Side-chain changes in a nanobody against a Bradymonadales toxin 28 domain protein

The site on this target, a bacterial toxin 28 domain-containing protein from Bradymonadales, poses a problem of mixed chemistry. Its helices display alanines and leucines among acidic and basic side chains, and the neighbouring loops expose polar backbone. A binder has to cover the nonpolar surface while leaving the polar groups either a partner or access to water. The binder here is a nanobody. All structures and binding outcomes below come from computational models of the complex, and none is measured.

Target sequence: MSSPRGSPGVLVHNQCFPLSDRYSADNYLDKLDRSHLEAVARESRGEVVARRPDGQPFDHIQEVADARQGIGNTIRDVNARLACPGTSVDERAALEVALSRASSIRDNVDNYLRNSGALNSVLEKTR

Starting nanobody: DVQLVESGGGLVQPGGSLRLSCAASESFFGFKSTAWYRQGPGEQRELVAVIFGILGTYYADSVKGRFTISRDNAKNMVYLLMSNLRPEDTAVYYCNRMSGEPWGQGTQVTVSS

The two are predicted to dock like this:
């Protein structure tokens, strides 16, 4: 049993869970671009930026809040995998790149939202 | 029970190219991260490349500039395009979600003149 933690019965308890994605990665990027952040800033000041086909105001604040939460979930999952005892040196290097990129995305979004006065509006939409 | 199935290996001459495929037997969410590993004769399995969805890609130094990992979300497929192959790329190649066991059967790549 020299393979890393390889008994069939032990595999369930010794496996690190895969990085899973309950949200599409593409949806995160699409909802965190400059145009969405600008729409959020305008909505936080009370503007209606767009309307859905049924006439109701489109809620860019909720959309960005959901995407921001998705990035946070990704950061959590990467940190959990980094804490797994079976993570190799090369796997750690790959995960650190992913962590740095996800953290940078969230920091850039939060800086924009703070500077435009919209950060609290987005945070209030998070669970 | 989701399994990843590797395919596309074969015998190729040095300098040649080959594309490996990683298919999920079932997928409800698509891949957030998928990695290619390889194991040469008598060697430990080593990481080759990773695709992290929105977070980009990672390559081991030994394959940078020659290998490209990509994903087709519509087909639930991840690919490894291997170019300018060398004899030292000879190995069984595996795809995995960076979760360790279980491993698939892998696909053999042999680079020989």
């Amino acid at each position: 049993m020299s393979s890393p933690r390889g008994s069939p019965g032990v595999l369930v308890h010794n496996q690190c869970f895969p990085l899973s994605d309950r949200y599409s990665a593409d949806n995160y990027l699409d909802k965190l671009d400059r145009s969405h952040l600008e729409a959020v800033a305008r909505e936080s000041r009370g503007e209606v930026v767009a309307r859905r086909p049924d006439g109701q105001p489109f809620d860019h604040i909720q959309e960005v809040a959901d995407a921001r939460q998705g990035i946070g979930n990704t950061i959590r999952d990467v940190n959990a995998r980094l804490a797994c005892p079976g993570t190799s040196v090369d796997e750690r290097a790959a995960l650190e790149v992913a962590l740095s990129r996800a953290s940078s995305i969230r920091d850039n979004v939060d800086n924009y939202l703070r500077n435009s006065g919209a950060l609290n509006s987005v945070l209030e939409k998070t669970r | 029970d989701v399994q990843l199935v590797e395919s596309g290996g074969g015998l190729v001459q040095p300098g040649g190219s080959l594309r490996l495929s990683c298919a999920a037997s079932e997928s409800f969410f698509g891949f957030k991260s998928t990695a290619w590993y390889r194991q040469g004769p008598g060697e430990q399995r080593e990481l080759v490349a990773v695709i992290f969805g929105i977070l980009g890609t990672y390559y081991a130094d030994s394959v940078k500039g020659r290998f490209t990992i990509s994903r087709d979300n519509a087909k639930n497929m991840v690919y490894l395009l291997m170019s300018n192959l060398r004899p030292e790329d000879t190995a069984v190649y595996y795809c995995n979600r960076m979760s360790g066991e279980p491993w698939g059967q892998g696909t053999q790549v042999t680079v020989s003149s």

Residues are numbered sequentially along each chain, not by an antibody scheme. In the starting model, the binder's CDR2 lays Phe52, Leu55 and Tyr58 along the target helix that carries Ala94, Ala98 and Arg101. Lys32 in CDR1 reaches target Leu19, Ser20 and Asp21, while framework Tyr37 and CDR3 Met98 meet target Glu91. Each round alters the best design so far, called the template, and is compared with it.

Round 1 makes the changes L55Q and P102W, and binding is expected to fall steeply relative to the template. Binder Leu55 rests against target Arg101 and Ala102, whereas binder Pro102 has no lasting contact. The variant cannot be placed reliably on the target, so its new contacts are unknown. A polar amide may be a poor substitute for leucine against this helix, but the bulky tryptophan could also disturb CDR3.

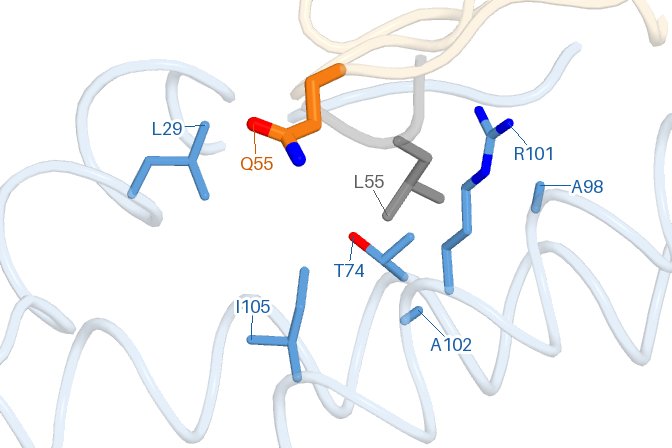
L55Q is overlaid on the template's pose near target Ala98, Arg101 and Ala102, with the old side chain gray, the new one orange and target residues blue. Each close-up shows one of several predicted models, with close polar atoms joined by dashes; the text counts only contacts that most of the models share.

In round 2, F52M and L55H make the nanobody a much poorer predicted binder. The template's Phe52 covers a nonpolar patch formed by target Leu19, Ala94, Leu95 and Ala98. Methionine trades that flat ring for a flexible chain, and histidine brings polarity to the place of Leu55. Either could loosen the packing, and no dependable binding arrangement emerges to tell them apart.

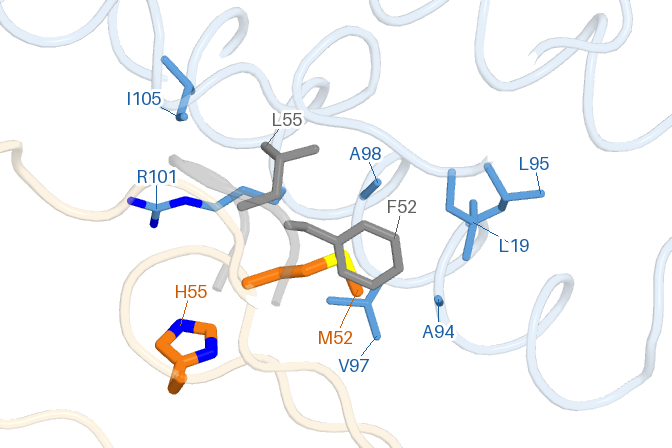
F52M and L55H are shown with target Leu19, Ala94, Leu95, Ala98 and Arg101.

Round 3 combines K32T with L55Y, and modelled binding is severely impaired. Binder Lys32 hydrogen-bonds to the backbone of target Ser20 and forms a salt bridge with target Asp77. Threonine has neither its charge nor its reach, and tyrosine may be too large for the space Leu55 fills. Both explanations are inferences, since the variant's position on the target is uncertain.

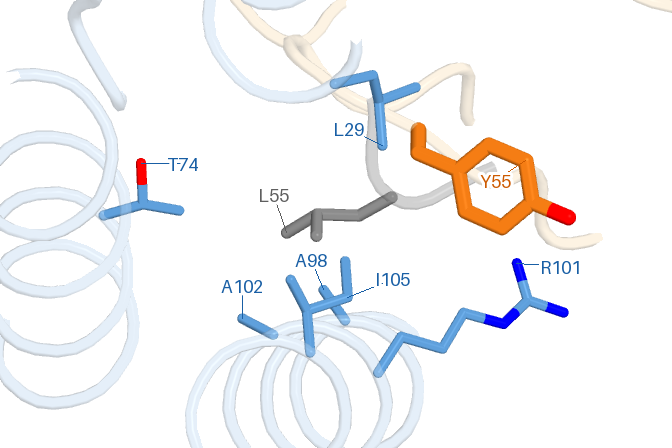
L55Y is overlaid on the template's pose beside target Arg101, Ala102 and Ile105.

With S33D and G100R in round 4, binding is expected to decrease sharply. Binder Ser33 only grazes target Leu19, and binder Gly100 holds no steady contact. The variant yields no trustworthy complex. Aspartate may put a charge against the leucine, or arginine may restrict a loop that relies on glycine's flexibility.

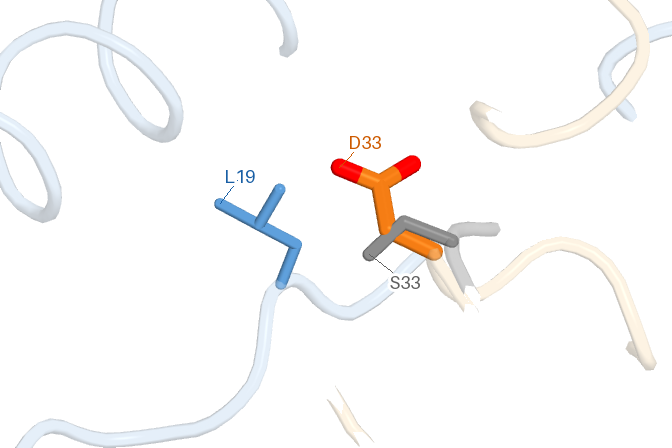
S33D is overlaid on the template's pose next to target Leu19.

Round 5 brings K32N and F52Y, giving a far weaker predicted binder with no well-defined placement. Asparagine cannot keep the salt bridge from binder Lys32 to target Asp77. Tyrosine keeps the ring of Phe52 but adds a hydroxyl, which may be buried without a partner near target Leu19 and Leu95. The share of each change is unknown.

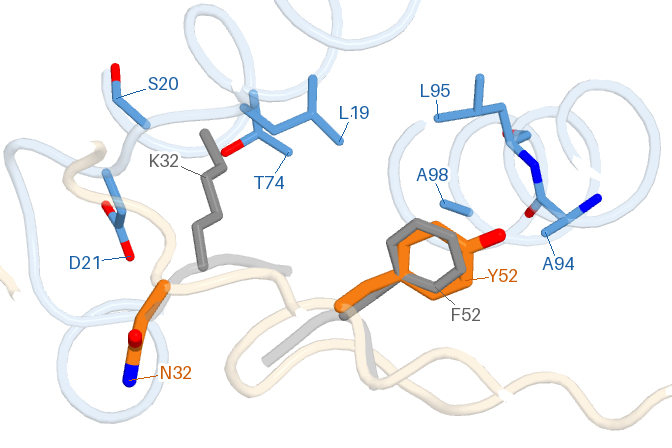
F52Y and K32N are overlaid on the template's pose among target Leu19, Ser20, Asp21, Ala94 and Leu95.

Round 6 tests V50Q alone, and predicted binding is greatly impaired. Binder Val50 makes only glancing contact with target Ala94, yet with glutamine the nanobody no longer docks convincingly. So light a contact does not explain the loss. A compact nonpolar residue may be needed here to support CDR2 or to let the target helix approach.

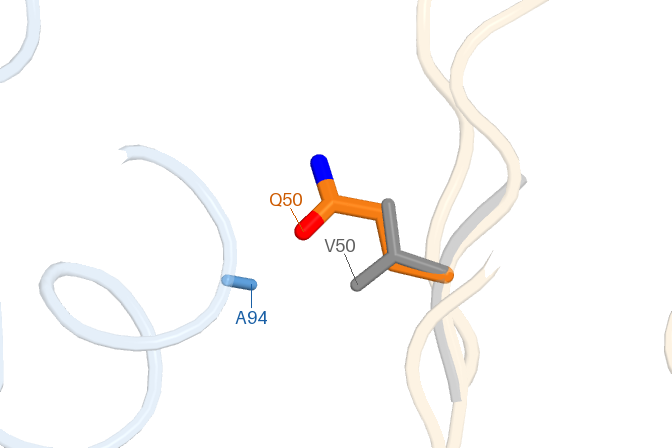
V50Q is overlaid on the template's pose beside target Ala94.

Once G53L and E101L are introduced in round 7, binding is expected to drop far below the template's. Binder Gly53 has no persistent contact, and binder Glu101 makes a hydrogen bond involving backbone with target Gln15. The variant's contacts cannot be assigned. Leucine at position 53 might distort the loop between binder Phe52 and Ile54, both of which touch the target, though the CDR3 change may contribute too.

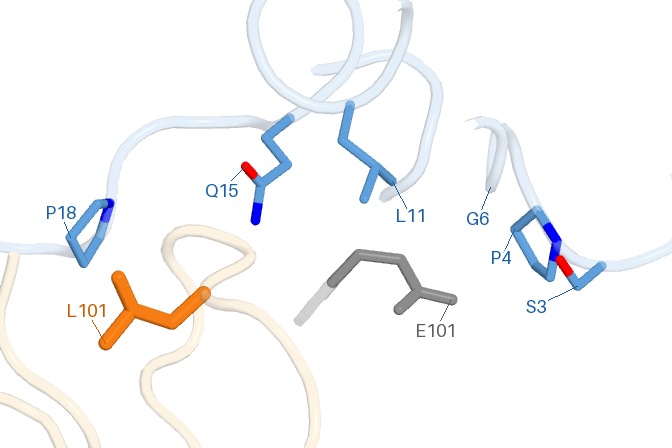
E101L is overlaid on the template's pose near target Leu11, Gln15 and Pro18.

In round 8, Y58R and G100F make the nanobody a much worse binder in the models, with no settled orientation. Binder Tyr58 lies over target Ala93 and Ala94, whose small side chains leave room for a ring against the helix. Arginine probably covers that surface less well, even with target Asp90 and Glu91 nearby. Replacing binder Gly100 is again a possible cause.

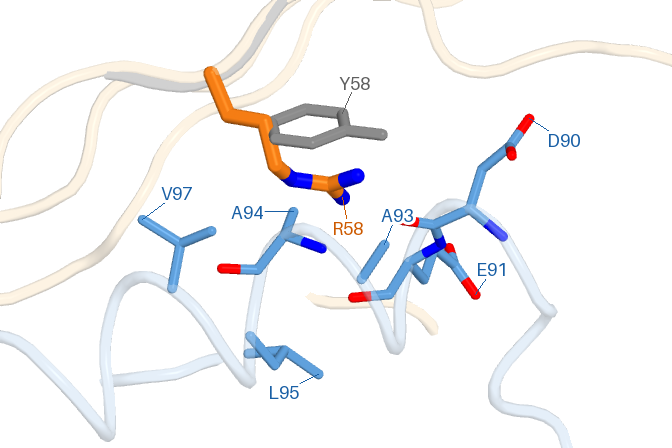
Y58R is overlaid on the template's pose with target Asp90, Glu91, Ala93 and Ala94.

Round 9 pairs L55Q with R97P, and computed binding suffers heavily. Glutamine again replaces the leucine that meets target Arg101 and Ala102. Binder Arg97 only brushes target Pro18, but proline removes a backbone NH and could reshape the base of CDR3. The modelled complex is too uncertain to confirm either effect.

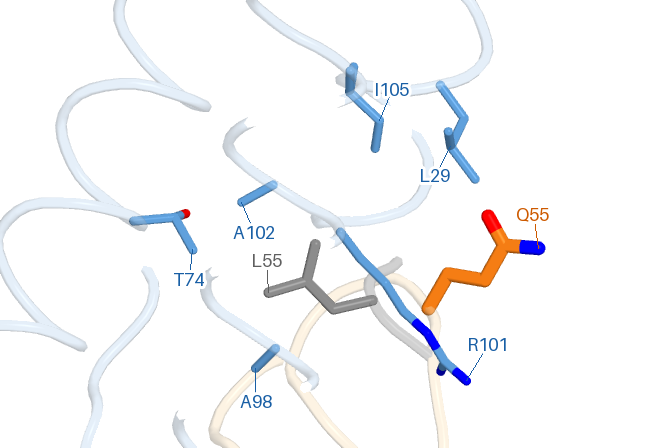
L55Q is overlaid on the template's pose among target Leu29, Ala98, Arg101 and Ala102.

With I54F and G100S in round 10, a large decrease in binding is expected. Binder Ile54 sits against target Asp26 and Leu29, and no reliable model shows where the phenylalanine goes. The ring could be hard to accommodate in this variant, or even a small side chain at binder position 100 could upset CDR3. This round alone cannot separate the two.

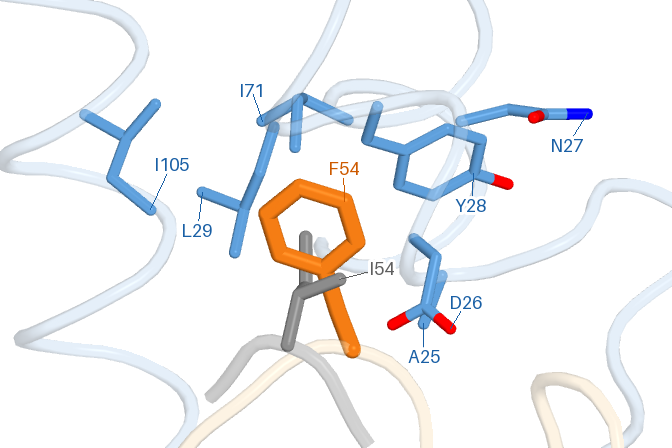
I54F is overlaid on the template's pose near target Ala25, Asp26, Tyr28 and Leu29.

Round 11 introduces G53Y and G56R, which make a far poorer predicted binder. Neither CDR2 glycine offers much direct contact, with only Gly56 skimming target Arg101. The variant finds no convincing fit. Large side chains may prevent the turn that these glycines allow, and the new arginine may also be repelled by target Arg101.

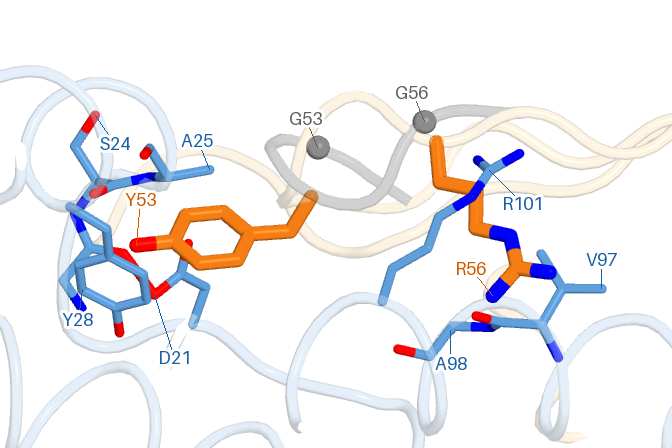
G53Y and G56R are overlaid on the template's pose with target Tyr23, Tyr28, Val97 and Arg101.

Round 12 carries L55F and G56S, and binding is predicted to be badly impaired. Both positions face target Arg101 in the template, and their new contacts are unresolved. A rigid ring may fit the helix less well than leucine, or serine may strain the turn. The starting design remains the template.

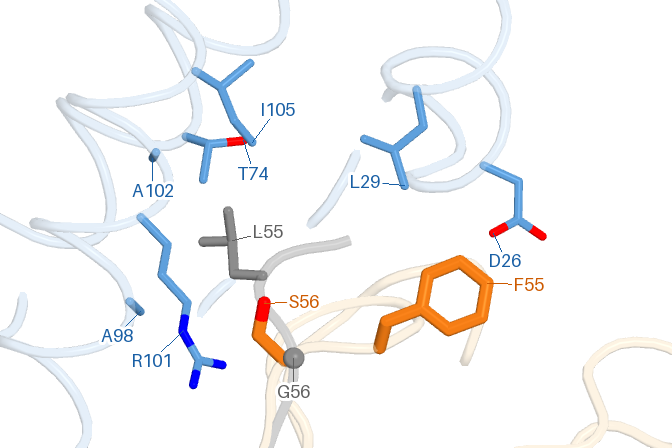
L55F and G56S are overlaid on the template's pose beside target Ala98, Arg101, Ala102 and Ile105.

Once S33T and I54F are made in round 13, binding is expected to increase. Binder Thr33 packs against target Leu19, which serine hardly reached, plausibly through its extra methyl group. Where binder Ile54 met target Asp26 and Leu29, Phe54 meets target Ala25, Tyr28, Leu29, Ile71 and Ile105, a largely nonpolar pocket suited to an aromatic ring. Neither change can take sole credit, and both enter the template. Since phenylalanine is accommodated here, the loss in round 10 more likely reflects G100S, unless the ring depends on Thr33.

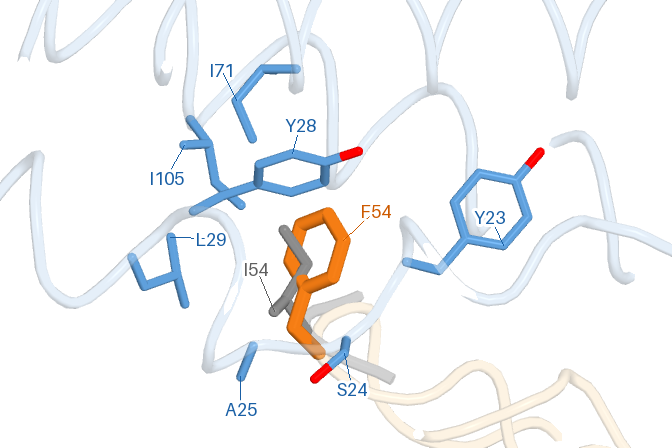
I54F is shown with target Ala25, Tyr28, Leu29, Ile71 and Ile105.

In round 14, F31K and S99G make the nanobody a better predicted binder than the new template. In CDR1, Phe31 lay against target Ser24, while Lys31 lies against target Asp26. A positive side chain may suit this acidic neighbour, although no salt bridge appears. In CDR3, Ser99 packed against target Pro18, while Gly99 lightly touches target Cys16, Phe17, Pro18 and Arg81. Those faint contacts do not explain a gain, but glycine might let the loop settle more easily. The two changes are carried forward together.

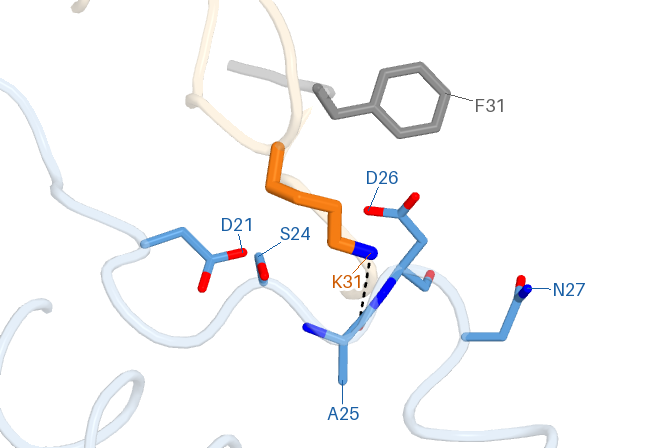
F31K is shown with target Ser24, Ala25 and Asp26.

Round 15 makes the single change T33P, and modelled binding is improved. Binder Thr33 packed only against target Leu19, whereas Pro33 also reaches target Ser20 and Tyr23. Elsewhere, binder Lys32 regains the hydrogen bond to the Ser20 backbone seen at the start, binder Phe52 gains a backbone hydrogen bond with target Tyr23, and binder Arg97 pairs backbone to backbone with target Leu19. Binder Met98 loses its hydrogen bond to target Arg81. Proline's ring adds nonpolar contact and restricts the chain, which may hold CDR1 in a shape that helps its neighbours align. Pro33 joins the template.

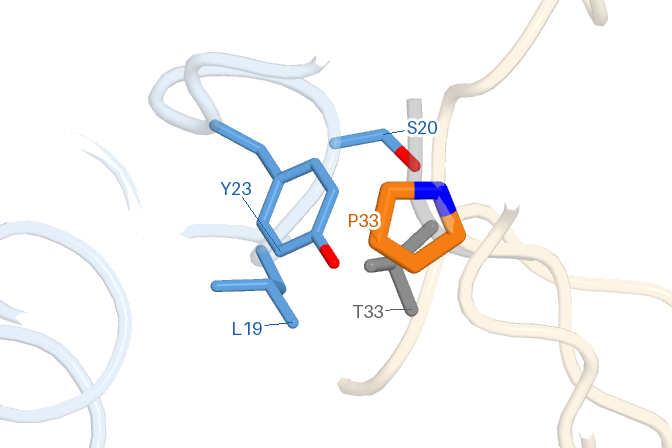
T33P is shown with target Leu19, Ser20 and Tyr23.

With P33Y and E101H in round 16, binding is expected to decrease. Binder Tyr33 keeps only the contact with target Leu19, and binder His101 loses the faint touch that Glu101 had with target Pro18. Binder Lys32 loses its hydrogen bond to target Ser20, and binder Phe52 loses both its packing with target Leu19 and its hydrogen bond to target Tyr23. Binder Phe54 recovers contact with target Ile71 and Ile105, and binder Arg71 forms a salt bridge with target Asp26, but these apparently do not compensate. The large ring probably shifts the interface, though its effect is not isolated. Neither change is kept.

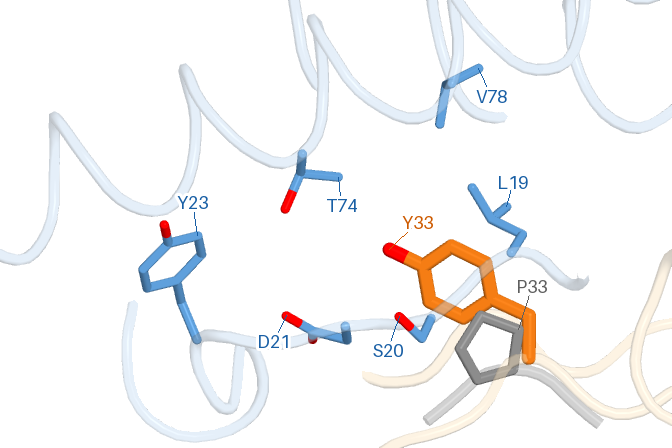
P33Y is shown with target Leu19, Ser20, Asp21 and Tyr23.

The best design overall is the template from round 15, which differs from the start by F31K, S33P, I54F and S99G. It is predicted to bind far better than the starting nanobody, and its interface is modelled with confidence.

Final nanobody: DVQLVESGGGLVQPGGSLRLSCAASESFFGKKPTAWYRQGPGEQRELVAVIFGFLGTYYADSVKGRFTISRDNAKNMVYLLMSNLRPEDTAVYYCNRMGGEPWGQGTQVTVSS

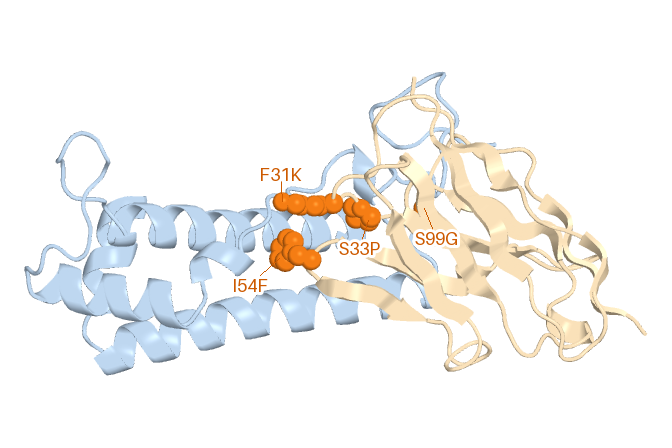
The whole final complex is shown with the target pale blue, the binder pale orange and the side chains that differ from the start as orange spheres.

The predictions favor a binder that covers the target's helical surface with nonpolar CDR2 side chains. Phe52 lies over target Leu19, Ala94 and Ala98, Phe54 against target Ala25, Tyr28 and Leu29, Leu55 against target Ala98, Arg101 and Ala102, and Tyr58 over target Ala93, Ala94 and Val97. Around target Leu19 and Ser20 they favor a close backbone fit, with compact Pro33 beside Lys32, and with Arg97 and Met98 pairing their main chain with the target's. Polar partners complete the interface: binder Arg97 with target Asp21, Tyr37 with target Glu91, and the Gly99 backbone with target Arg81. Lysine at binder position 31 is favored in company with Gly99.

The clearest thing to avoid is glutamine in place of binder Val50. The predictions also disfavor variants that replace Lys32, Phe52, Leu55 or Tyr58, put aspartate or tyrosine at position 33, or add side chains at Gly53, Gly56 or Gly100. Those warnings all come from paired changes and are less certain, because a change that appears in a losing pair, as I54F does, can still belong in the best predicted design.